# A nanobody against a GIY-YIG domain-containing protein

The target was a GIY-YIG domain-containing protein from a marine sediment metagenome.

Target sequence: MREKTFKNSPKGRSELPSRAGEYILLGKFGNEVYKGRTDNFRRKIKEHHYDKSKIFSYIKIKYGKEYNNDN

Starting nanobody, numbered sequentially along the chain: QVQLQESGGGLVQPGGSLRLSCAASGSISSISAVGWYRQTPGNQRELVATILSNGLTVYADSLKGRFTISRENAENTVYLQMNSLKPEDTAIYYCKYIVTDFRRPSRNYWGQGTQVTVSS

Here is the predicted structure of the unmutated complex.
């Protein structure tokens, strides 16, 4: 199981793995904005970024083999 | 449970410097950010600086360039170096740990505060 934090920028979003797992969207000061689960971080975070209903600056993810069956 | 111990406050002349320290005791995991906030009488706590778990720093716009936040991971201690202090920097300074857990609600831990007074 791995945890990583990415910046919500074009470069940061492109570095997200196309993997399943859980994520936390964080605001500018590290505050929690939203939590979710996805079968693909890169796709889901892109959706959130353009959604405009949520303002977030960072993405914390957790992924590993226990999430591989979550389509 | 996390306990926070702040130190380094005190009285200083304008133009002076102080270094605040915030040491966390106990087991800490899933920290998303550690920061410093300050409060003057009759006002809400305001952000001074925060450092995220990945090392990125954020400063309040009005304080940029005079204050530096840093973290020593091995000691679980966060510092605020305050330079070129002005009377308007007088406040109670609080450290805050934000813990973001995937399974539990995020949690905020606050220190008791340390007084910084800038006066001639």

All structures and binding outcomes here were predicted by computer, not measured.

## The CDR2 and CDR3 loops

Trial 1 combined the binder replacements L52->F and S106->H, and ranked far lower than the starting design, its parent. Binder L52 had rested against target Y58, and binder S106 against target E32. The variant could not be placed reliably. Either new ring may have crowded its site.

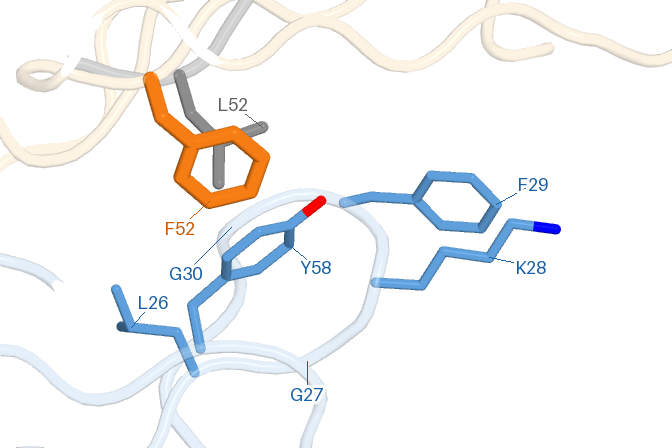
L52->F near target F29 and Y58, with the old side chain gray, the new one orange and target residues blue. The close-ups each come from a single predicted structure, whose polar contacts are dashed; some don't hold up in repeat predictions, and the text doesn't count them.

In trial 2, L52->I with F102->Y was computed to be favorable and became the parent. Binder I52 kept target Y58 and also reached F29. Binder Y102 retained most of phenylalanine's packing, including target E22, Y23 and I24, while adding hydrogen bonds to target E3 and the I61 backbone. Binder S30 and I31 gained hydrogen bonds to target K60. Both the reshaped aliphatic chain and the added hydroxyl plausibly helped, but neither was tested alone.

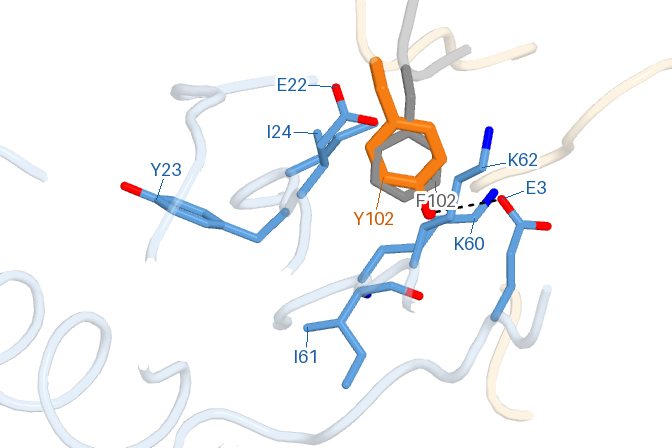
F102->Y among target E3, E22, Y23, I24, I61 and K62.

Trial 3, I31->V, ranked about level with the parent and was not kept. Both binder residues hydrogen-bonded to target K60 through their backbone, an interaction that a shorter side chain need not disturb.

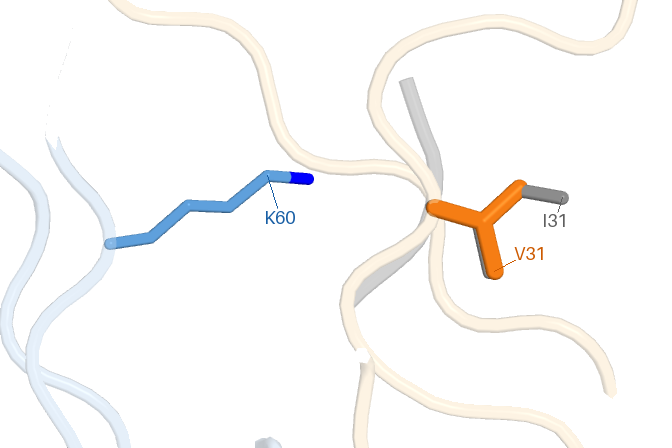
I31->V beside target K60.

With T50->W and S106->Y in trial 4, the modelled interface deteriorated sharply. Binder T50 had only grazed target F29, while binder S106 had lain against target E32 and bonded to it through the backbone. No dependable complex emerged, so crowding by the large rings remained a conjecture.

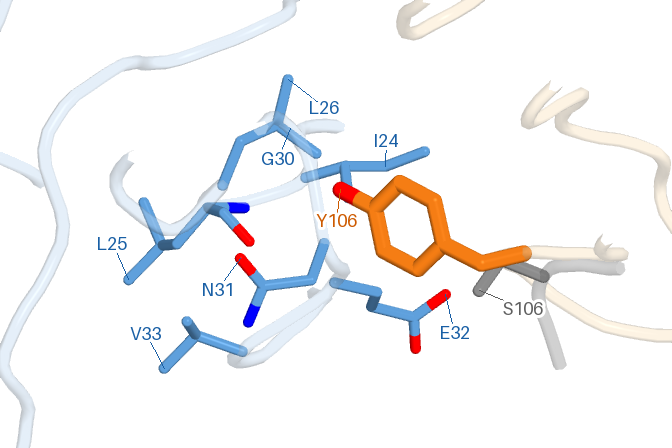
S106->Y, overlaid on the parent's pose, near target I24, L26 and E32.

## Around the target's strands

Trial 5 paired S30->L with N54->R and ranked far lower. Binder S30 had hydrogen-bonded to target E3 and K60, which a leucine side chain cannot do. Binder N54 had touched target T5, and arginine might have brought positive charge too near target K7. The variant's placement was too uncertain to check either idea.

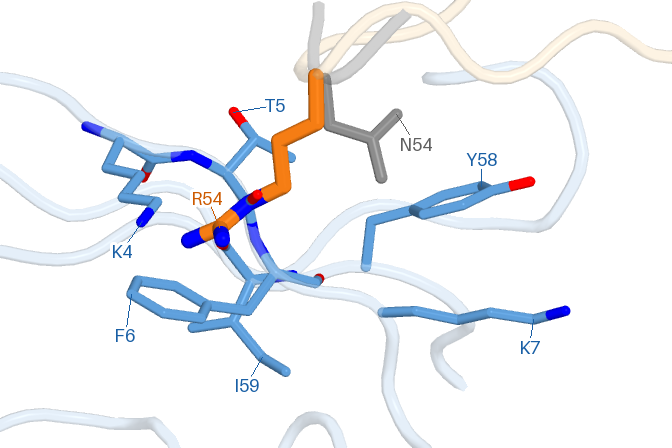
N54->R, overlaid on the parent's pose, near target T5, K7 and Y58.

In trial 6, I98->T with S106->R was computed to be strongly unfavorable. Binder I98 had brushed target F29, G30 and N31. Arginine at binder position 106 might have seemed a natural partner for target E32, yet no convincing binding mode was found. A nearby opposite charge was evidently not enough in this combination.

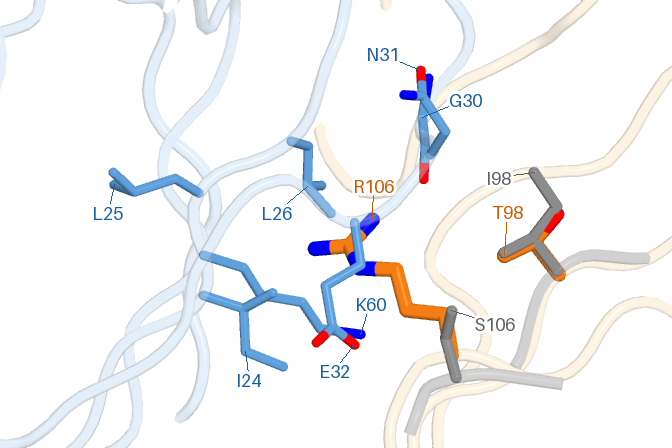
S106->R and I98->T, overlaid on the parent's pose, near target G30, N31 and E32.

Trial 7 introduced I31->D and T100->I, and the modelled interface deteriorated. Binder D31 formed a salt bridge with target K60 but also approached the like-charged target E3. Binder I100 lay against target L26 and K60, without threonine's hydrogen bond to the lysine. Binder S30 lost its bond to target K60 too, and binder S32 lost target L26 and G30. Repulsion and lost hydrogen bonds probably outweighed the new ion pair.

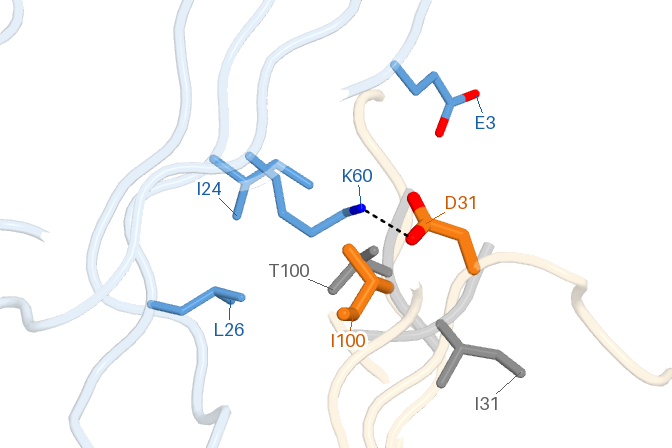
T100->I and I31->D with target E3, I24, L26 and K60.

V58->R and I98->H, in trial 8, ranked far lower. The original aliphatic binder residues had both met target F29, I98 only lightly. Larger, polar side chains may have suited this aromatic loop residue poorly, though there was no trustworthy structure to show it.

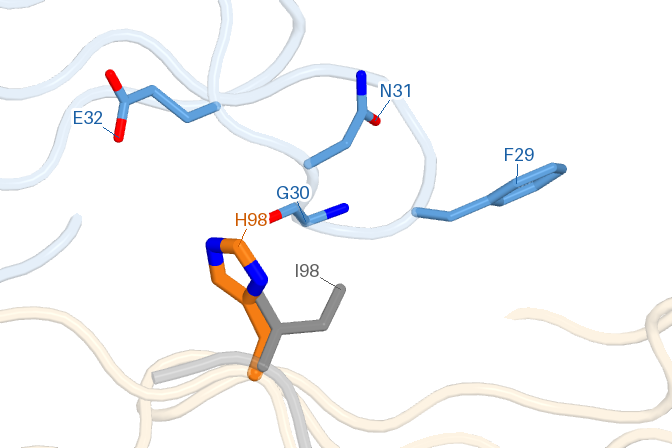
I98->H, overlaid on the parent's pose, beside target F29, G30, N31 and E32.

Trial 9 tested S106->Y alone, and it was computed to be strongly unfavorable. Serine had fitted against target E32, whereas with tyrosine the binder found no clear placement, perhaps for lack of room for a rigid ring. This replacement was sufficient to account for trial 4, leaving the effect of T50->W unknown.

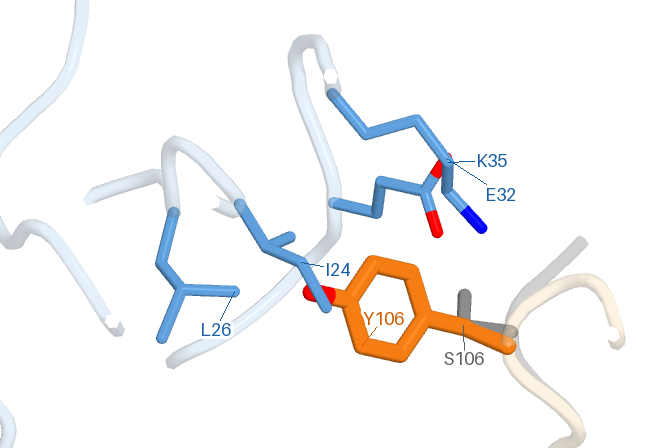
S106->Y, overlaid on the parent's pose, near target I24, L26, E32 and K35.

## CDR2 beside target T5, K7 and Y58

In trial 10, N54->S left the ranking essentially unchanged, and the parent stayed. Serine touched target T5 as asparagine had, suggesting that the amide was dispensable. Binder T100 traded its hydrogen bond to target K60 for packing.

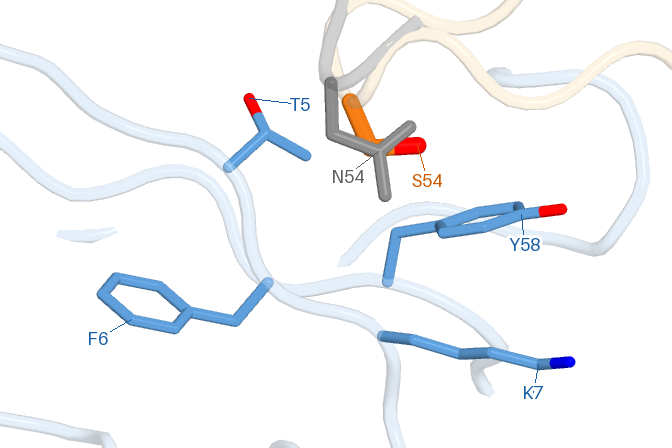
N54->S near target T5, K7 and Y58.

Trial 11 combined L56->D with S106->L; the modelled interface improved, and both were carried forward. Binder L56 had merely leaned on target K7. Aspartate formed a salt bridge with that lysine, and both touched and hydrogen-bonded to target Y58. Binder L106 only skimmed target E32, without serine's backbone bond, and binder Y102 lost target E3. Charge pairing at position 56 seemed the likelier source of the gain, although it was not isolated.

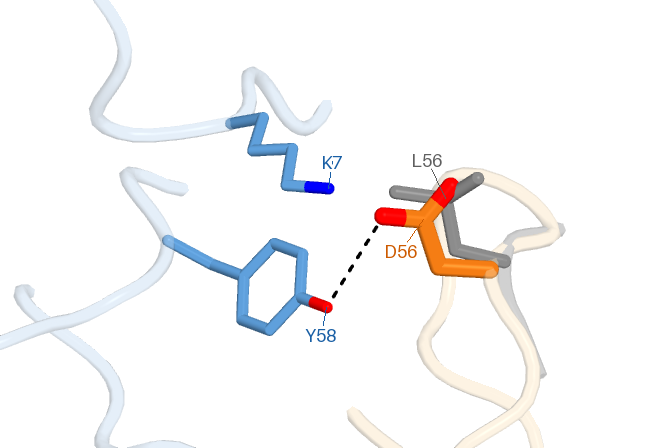
L56->D with target K7 and Y58.

N54->D and Y102->F, in trial 12, were computed to be roughly neutral and were not retained. Binder D54 still touched target T5 and Y58. In this parent, binder Y102 had lain against target E22, K35, G36 and R37; phenylalanine returned to the patch around target Y23, I24 and I61. Unless the replacements offset each other, the tyrosine hydroxyl was not essential here.

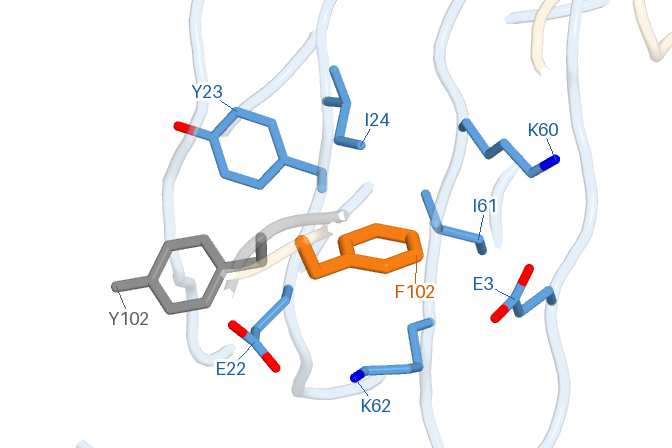
Y102->F among target E3, E22, Y23, I24, I61 and K62.

## CDR1 and the target's K28–F29 loop

Trial 13 brought together I31->E and V58->W, and ranked far lower. Binder V58 had nestled against target K28 and F29, and the binder I31 backbone had bonded to target K60. The variant's position was unresolved. Tryptophan may have been too large, or glutamate may have been repelled by target E3.

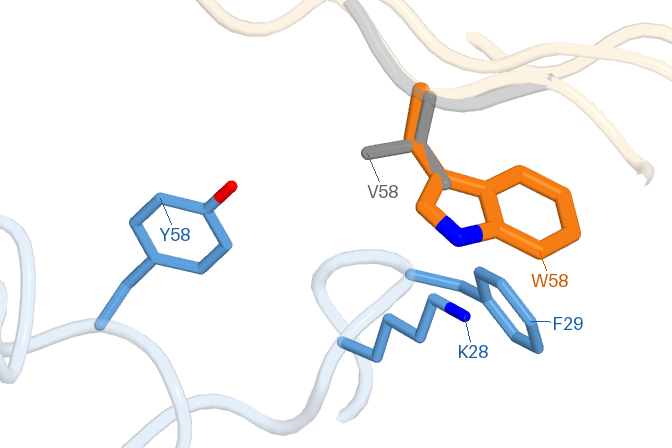
V58->W, overlaid on the parent's pose, near target K28, F29 and Y58.

With I31->T and V58->F in trial 14, the modelled interface deteriorated severely. Again, no reliable contacts could be assigned. Every enlargement of binder V58 had now accompanied a large drop, suggesting limited space against target K28 and F29, although each came with a second replacement.

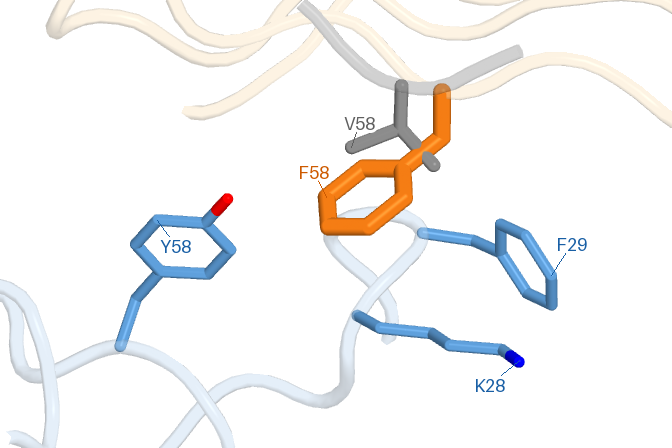
V58->F near target K28, F29 and Y58.

In trial 15, S30->H with R104->D was computed to be unfavorable. Binder H30 preserved the bonds to target E3 and K60, and binder D104 kept the backbone bond to target K35. The losses lay elsewhere: binder I31 no longer bonded to target K60, and binder D101 lost its salt bridge with target K62. Binder Y102 regained target E3, however, so the contacts gave no simple explanation.

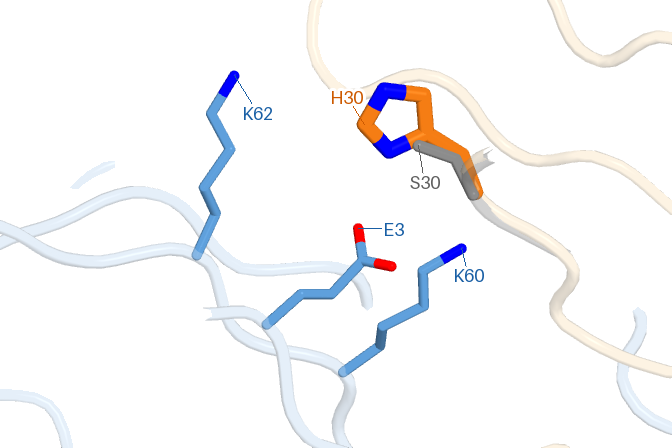
S30->H near target E3, K60 and K62.

Trial 16 applied I31->V to the current parent; it ranked higher and was kept. Valine preserved the backbone bond to target K60. Binder S30 now bonded to that lysine through its side chain instead of its backbone, and binder T100 packed against it, giving up a backbone bond and contact with target I24. Binder Y102 recovered its hydrogen bond to target E3. Since the same replacement had been neutral in trial 3, its benefit probably depended on how the surrounding loops settled.

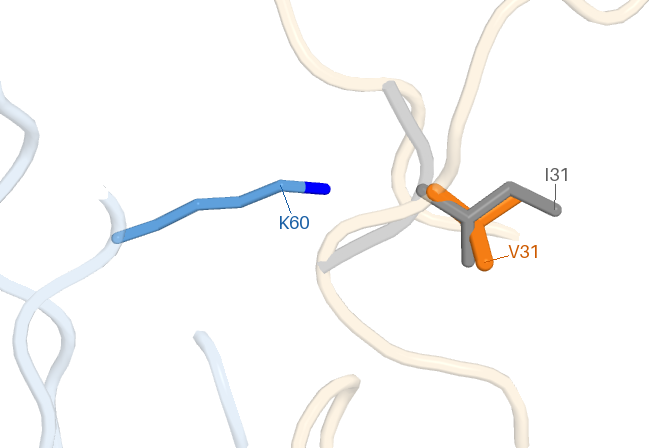
I31->V next to target K60.

## The interface as a whole

The best design carried I31->V, L52->I, L56->D, F102->Y and S106->L. It ranked far higher than the start, with a confidently predicted interface.

Final sequence: QVQLQESGGGLVQPGGSLRLSCAASGSISSVSAVGWYRQTPGNQRELVATIISNGDTVYADSLKGRFTISRENAENTVYLQMNSLKPEDTAIYYCKYIVTDYRRPLRNYWGQGTQVTVSS

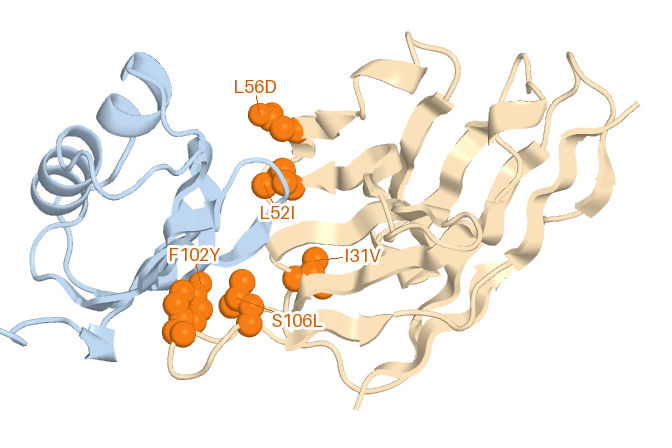
The final complex, with the target pale blue, the binder pale orange and side chains that differ from the start as orange spheres.

The predictions favored a binder with small hydroxyl-bearing residues at 30 and 100 around target K60, and valine at 31. In CDR2, they favored compact aliphatic residues at 52 and 58 against target F29, and aspartate at 56 facing target K7 and Y58, while binder position 54 tolerated small polar side chains. In CDR3, they favored an aromatic ring at 102 over target E22–I24 and I61–K62, with serine or leucine at binder position 106. Binder R103 paired with target E22, and the backbones of binder D101 and R104 held target K35.

The clearest thing to avoid was tyrosine at binder position 106. On the weaker evidence of paired replacements, the predictions also disfavored histidine or arginine there, bulky residues at 58, polar residues at 98, acids at 31 and larger side chains at 30.